A phenylalanine, flanked by leucines on a hydrophobic helix, marked this site on the SRPBCC domain-containing protein of Parvularcula marina. The structures and outcomes described here are unverified predictions from a model, not measurements.

Target: MAIMRFTQIRDKSGAGSRHKNEGTGMSLHYKVVAETLIDASAERVWAILTDFAGYDDWNPMLTEMSGKPEVGSDLRFIVTDAKGSRRRMGGKVHEVIPGRRLEWRGGNPVTFIGHHFFELHPVGETTRFIHGEVYFGLGPLFLRPVLNARAAPLYPALNEALKARAEAQE

Starting minibinder: MNLFTALFLLYKKAKNPKQKKRAEKLMAKARALFAKKFDEDDFDGFDLSEIEEDVYEDLKDDMLEEGVRLYKDEDGNYHAEYLDD

In silico complex, binder last:
Amino acid sequence: MAIMRFTQIRDKSGAGSRHKNEGTGMSLHYKVVAETLIDASAERVWAILTDFAGYDDWNPMLTEMSGKPEVGSDLRFIVTDAKGSRRRMGGKVHEVIPGRRLEWRGGNPVTFIGHHFFELHPVGETTRFIHGEVYFGLGPLFLRPVLNARAAPLYPALNEALKARAEAQE
Amino acid sequence: MNLFTALFLLYKKAKNPKQKKRAEKLMAKARALFAKKFDEDDFDGFDLSEIEEDVYEDLKDDMLEEGVRLYKDEDGNYHAEYLDD
Repeated sequence: MAIMRFTQIRDKSGAGSRHKNEGTGMSLHYKVVAETLIDASAERVWAILTDFAGYDDWNPMLTEMSGKPEVGSDLRFIVTDAKGSRRRMGGKVHEVIPGRRLEWRGGNPVTFIGHHFFELHPVGETTRFIHGEVYFGLGPLFLRPVLNARAAPLYPALNEALKARAEAQE
Repeated sequence: MNLFTALFLLYKKAKNPKQKKRAEKLMAKARALFAKKFDEDDFDGFDLSEIEEDVYEDLKDDMLEEGVRLYKDEDGNYHAEYLDD
């Protein structure tokens, strides 16, 4: 296995303080980010990432993916959480910068509003891959322990699976 | 009105630090109960309505002990109100 880099998952605001915006420590958003160095070109990583039909072959987080990596496209998919529970979810593609960034936005009854994003930063012939999501609303306020336990581990898990696929010779 | 909104409104309506502390305590209990219910591995997505009802049933007596009445109205909306003052 090539050298794998793994960024610590943040379960609080990006500033790392639970006192942000409130005197009581309450927060109306939750951010998770995972960073992985992939020994493959950004073009190859992008091709795998945007081949939604292929997700069932490698992606431990997102399966049965439908839609297109095009702004305005409606997405449908199954999320498998860190405990193995499967949830039907959806979103709408918000931003596509070919070979660099994909973001979709959606909501569900538990998390309310999520901005799900991927960034690809070429580093020579390798890719620094960033995968994250920001959740907004009352969900983060009441469901933080659920997000910590069931959602946050998914982001590095997807990164590791993408890395393995991108680095495979097949 | 869902349970999250009812509890958040209770917090926002606090008239003094004592009421605010009670609301914060009850919100922390709600968070713990939601985490517990999701540990049961129910698959139907995050069906908030079923989990919400279970949390409501587990929480309402604890809230009453803290001087807060939690109830559902005839339309299924959740409400929380301070009983003192």

That phenylalanine, F142, lay against the binder's first two helices, while a binder loop reached R87 on a target strand. Edits always refer to binder residues.

## N2S+E24D+R31I+F38V

In helix 2, R31 hydrogen-bonded to the target's L141 backbone and lay against L141, F142 and P145. F38 touched V146 and made a backbone hydrogen bond to R150. E24 grazed T24, and N2 had no lasting contact. Together, the edits greatly weakened predicted binding. No reliable complex emerged, perhaps because β-branched isoleucine and valine suited the helix poorly.

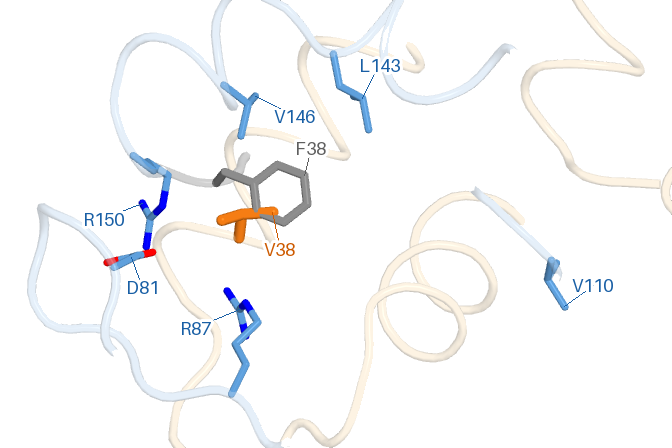
F38V near L143, V146 and R150, with the old side chain gray, the new one orange and target residues blue. Throughout, dashed lines are the polar contacts of just the one model drawn; the text goes by what most predictions agree on, which may be fewer bonds.

## F46I

The loop residue F46 rested on the target's R87. Under F46I, predicted affinity held steady. Isoleucine only brushed R87, but the binder's D44 gained a hydrogen bond to the R86 backbone, possibly compensating. The starting design remained the current lead.

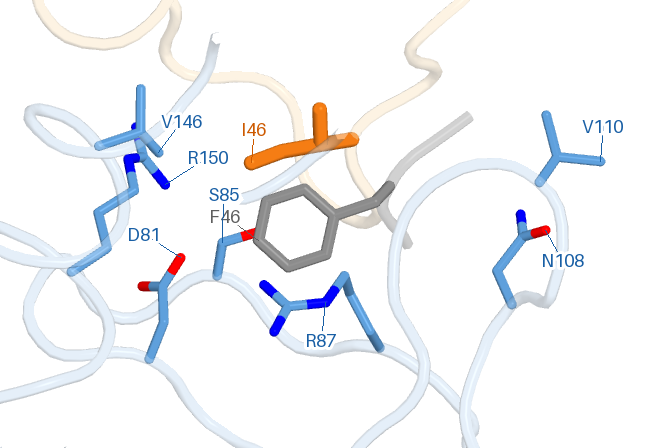
F46I near the target's S85, R87 and R150.

## R31Y+L48M

R31 lay over the target's L141, F142 and P145, while L48, in helix 3, made no persistent contact. With both edits, affinity was expected to fall sharply. The model could not place the binder; a rigid ring may have fitted poorly where a flexible chain had been.

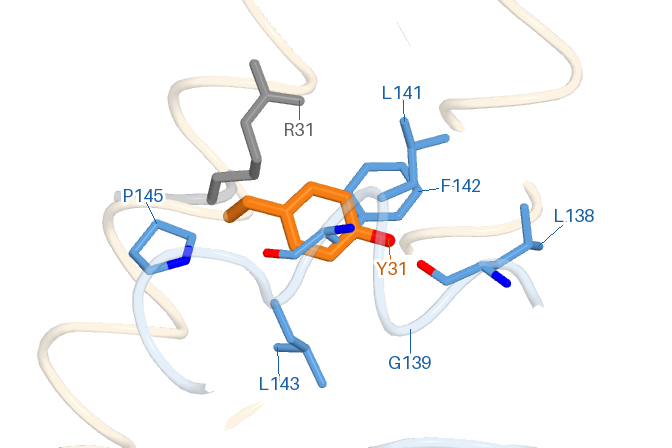
R31Y, overlaid on the earlier pose, near the target's L141, F142 and P145.

## L26I

L26, in helix 2, had no regular target partner. The binder bearing L26I outperformed the current lead in the model and replaced it. Isoleucine also stayed clear of the target, but the binder's D39 gained a salt bridge with K83. Any benefit was presumably indirect.

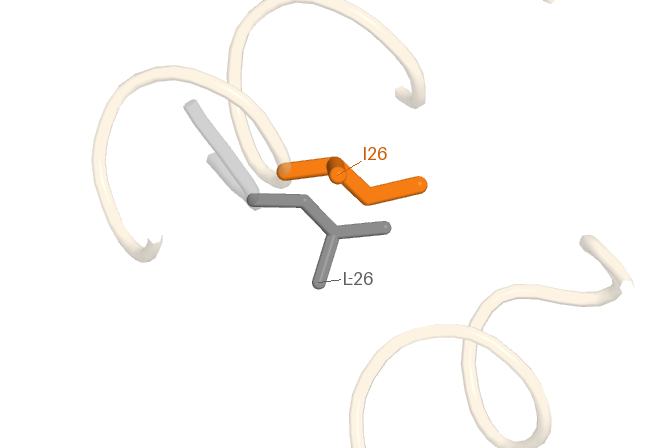
L26I, with no target residue close enough to draw.

## R31D

R31 now touched the target's F142 and still hydrogen-bonded to the L141 backbone. R31D amounted to a large predicted downgrade. No dependable binding mode remained. Aspartate favors helices poorly and was probably too short to cover F142, leaving its charge close to hydrophobic surface.

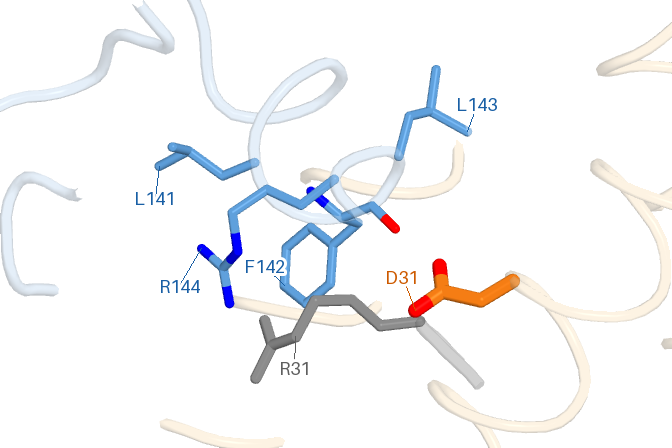
R31D near the target's L141, F142 and R144.

## F8E

F8, in helix 1, nestled against the target's L138 and L141. F8E greatly weakened modelled binding. The binder's position became uncertain, probably because the leucines offered a carboxylate nothing in exchange for the water it would shed.

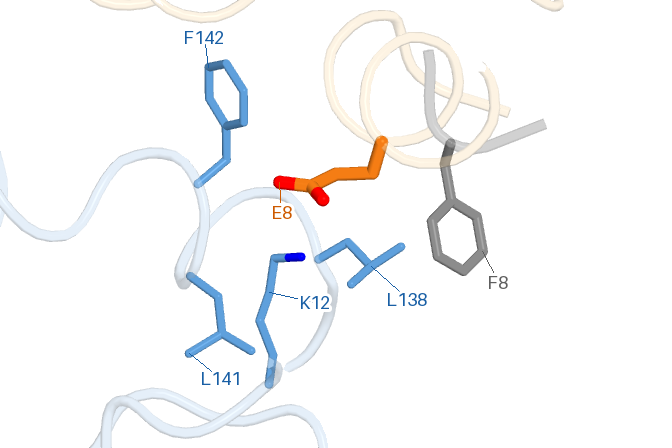
F8E near the target's L138, L141 and F142.

## Y11F+M27R

Y11, in helix 1, touched the target's M26, and M27, in helix 2, bridged M26, L141 and F142. Under this pair, computed affinity dropped steeply, leaving no credible complex. A charge among hydrophobic groups seemed a likelier cause than the missing hydroxyl, though neither edit was tested alone.

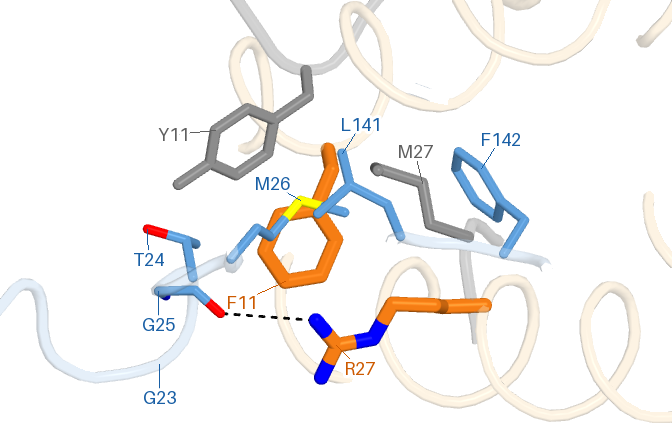
Y11F+M27R near the target's M26, L141 and F142.

## A30P+F34W+F43L+F46M

In helix 2, A30 met the target's F142 and F34 met L143. In the loop, F43 grazed S85 and F46 rested on R87. A binder carrying all four edits was expected to lose much affinity. It found no convincing placement. Proline may have distorted the helix, or tryptophan crowded the interface.

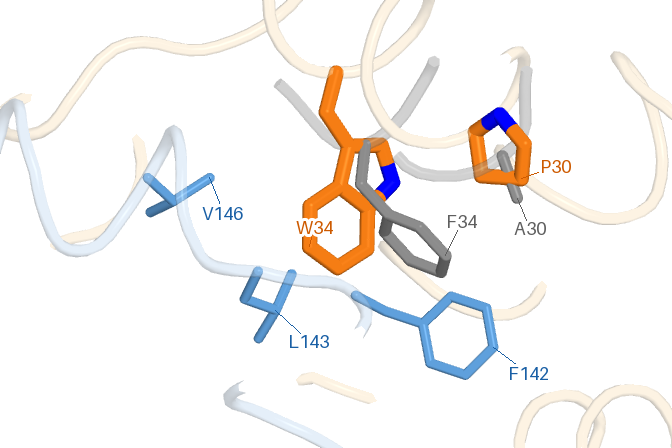
A30P+F34W, overlaid on the earlier pose, near the target's F142, L143 and V146.

## D41S

The loop residue D41 had no sustained target contact. The binder bearing D41S was predicted to perform like the current lead, which was retained. Serine found no partner either, although the binder's F38 now leaned on R150. The charge at 41 appeared dispensable.

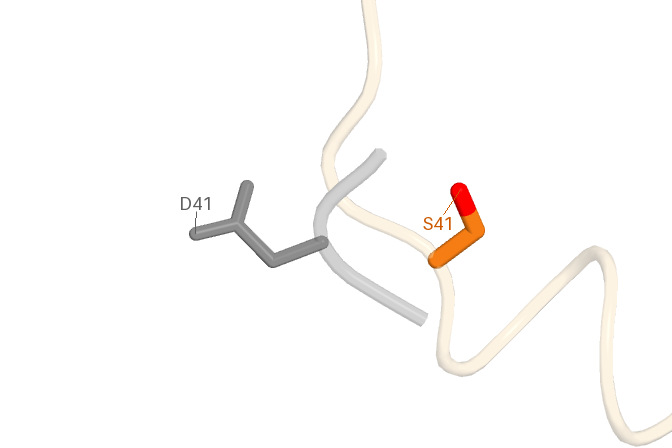
D41S, with no target residue close enough to draw.

## F43G+F46I

F43 skimmed the target's S85, and F46 lay on R87. The pair was a predicted upgrade and became the current lead. G43 still skimmed S85, while I46 made a backbone hydrogen bond to S85 and packed against S85 and R150. Since F46I alone had been neutral earlier, glycine's flexibility may have let the loop settle differently.

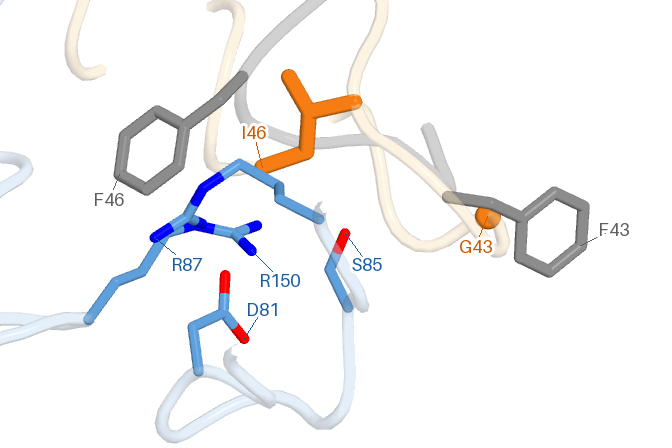
F43G+F46I near the target's S85, R87 and R150, with the old binder overlaid on the new pose.

## F4Y+L7K

In helix 1, F4 touched the target's T111, L138, G139, F142 and L143, and L7 touched F142. These edits greatly weakened predicted binding. No trustworthy arrangement was found, plausibly because a hydroxyl and a charge had entered a closely packed, largely nonpolar patch.

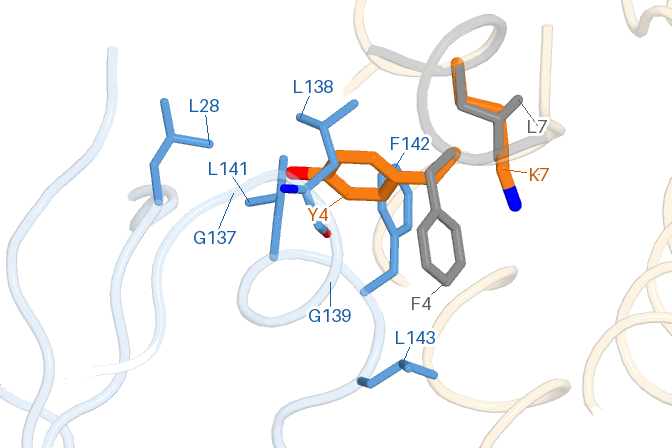
F4Y+L7K, overlaid on the earlier pose, near the target's L138, F142 and L143.

## F8Y+A30P+F38Y+L48V

F8 touched the target's L28, L138 and L141, and A30 touched F142. F38 packed against V146 and R150, with a backbone hydrogen bond to R150, while L48 grazed T111. Under these edits, modelled affinity fell markedly.

Y8 kept the same partners and V48 rested on T111. Y38 touched L143 and V146 but lacked the hydrogen bond, and P30 lost F142. Contacts from F4 to G139 and M27 to L141 also disappeared, despite gains elsewhere. A proline-distorted helix was a plausible but unproven cause.

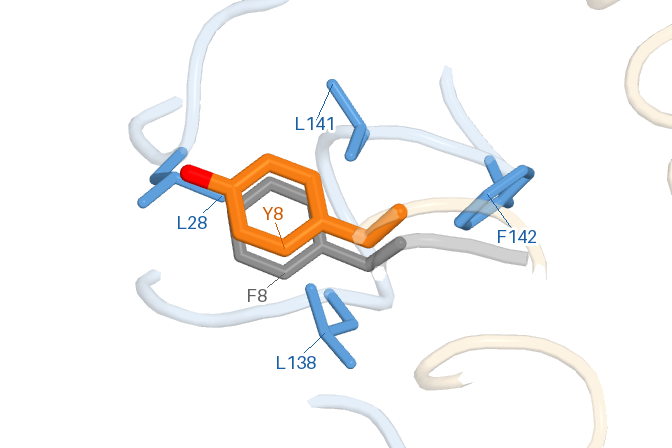
F8Y near the target's L28, L138, L141 and F142.

## T5E

T5, in helix 1, lightly touched the target's L138. With T5E, affinity was expected to stay about level, so the current lead stood. Glutamate packed against L138, perhaps with its charged tip still in water.

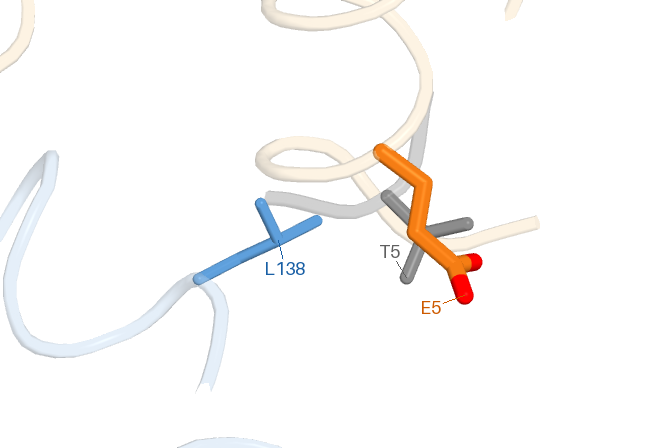
T5E beside the target's L138.

## I26L+G43F+I46F+S49G

I46 engaged the target's S85 and R150, and G43 brushed S85. I26 and S49, the latter in helix 3, had no stable contacts. The binder bearing these edits fell far short of the current lead in the model, with no well-defined complex. It had reversed every adopted edit, and the added glycine may also have loosened helix 3.

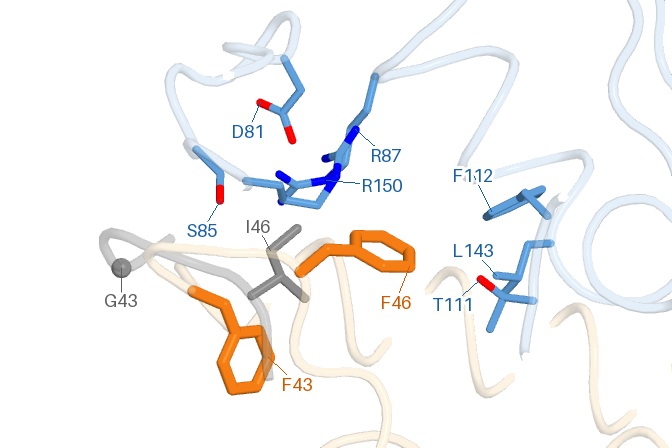
G43F+I46F, overlaid on the earlier pose, near the target's S85, R87 and R150.

## N2R+E24Y+F34Y+D39G

N2 and E24 grazed the target's V110 and M26, respectively. F34 lay on L143, and D39 formed the salt bridge with K83. The combination was a large predicted downgrade.

R2 and Y24 packed more closely on V110 and M26, and Y34 touched F142 and L143. However, G39 could not keep the salt bridge, F4 lost L143, and R31 lost its hydrogen bond. These losses apparently outweighed the new packing.

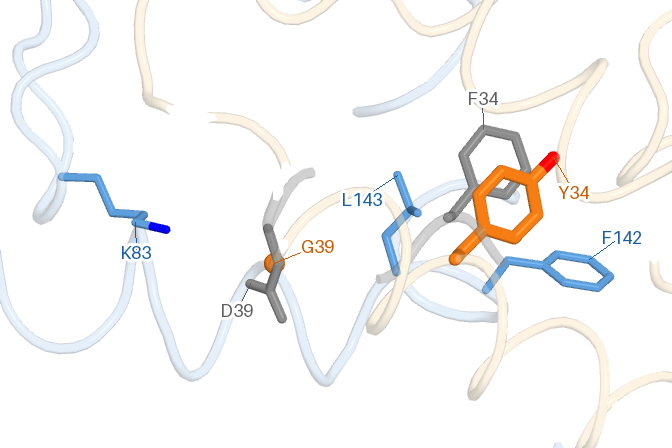
F34Y+D39G near the target's K83, F142 and L143.

## R31E+F38Y+D41S+G45D

R31 touched the target's F142 and hydrogen-bonded to the L141 backbone. F38 lay against V146 and R150, both F38 and D41 made backbone hydrogen bonds to R150, and the loop residue G45 grazed S85 and R86. These edits strengthened predicted binding and were kept.

E31 packed on F142 and P145, and Y38 on L143 and V146. Both bonds to R150 survived, though M27 lost L141. D45 paired backbone to backbone with R86, D44 packed on R86 and bonded to its backbone, and G43 made a backbone hydrogen bond to S85.

Closer pairing of loop and strand may explain the gain, although no single edit could be credited. Position 31 apparently needed neither its positive charge nor its hydrogen bond; glutamate, longer than aspartate, could still reach across F142.

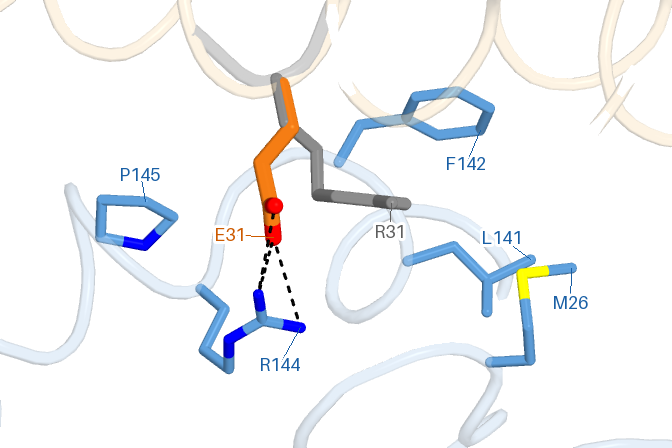
R31E near the target's L141, F142 and P145.

## The resulting binder

The best design carried L26I+R31E+F38Y+D41S+F43G+G45D+F46I. It was predicted to bind far better than the starting design, through a confidently modelled interface.

Final sequence: MNLFTALFLLYKKAKNPKQKKRAEKIMAKAEALFAKKYDESDGDDIDLSEIEEDVYEDLKDDMLEEGVRLYKDEDGNYHAEYLDD

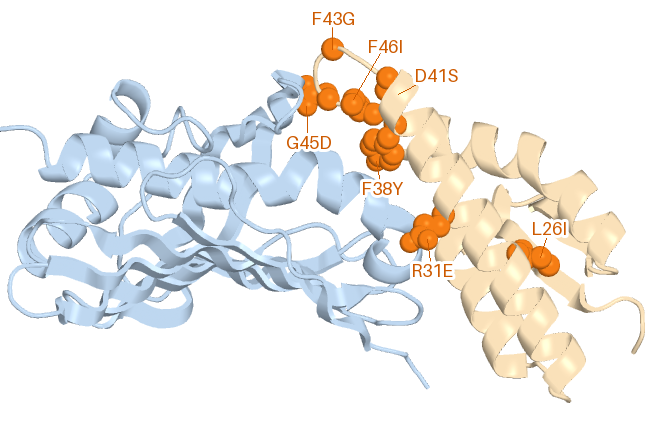
The final complex, with the target pale blue, the binder pale orange and the changed side chains as orange spheres.

The predictions favored a hydrophobic cradle around the target's L138, L141, F142 and L143, built from the binder's F4, L7, F8, M27, A30 and F34, with Y11 on the target's M26. At its edge, they favored a long, flexible side chain at 31, an aromatic ring at 38 against V146, and an aspartate at 39 facing K83. Isoleucine was preferred at 26, away from the interface. The favored loop, with G43, D44, D45 and I46, hydrogen-bonded along the target's S85 to R87, largely through backbone atoms.

The predictions argued against charge in the cradle, most directly at 8, and against aspartate at 31. Less certainly, since these edits came in combinations, they disfavored proline at 30, branched or aromatic residues at 31, added hydroxyls on the cradle's phenylalanines, and loss of the salt bridge.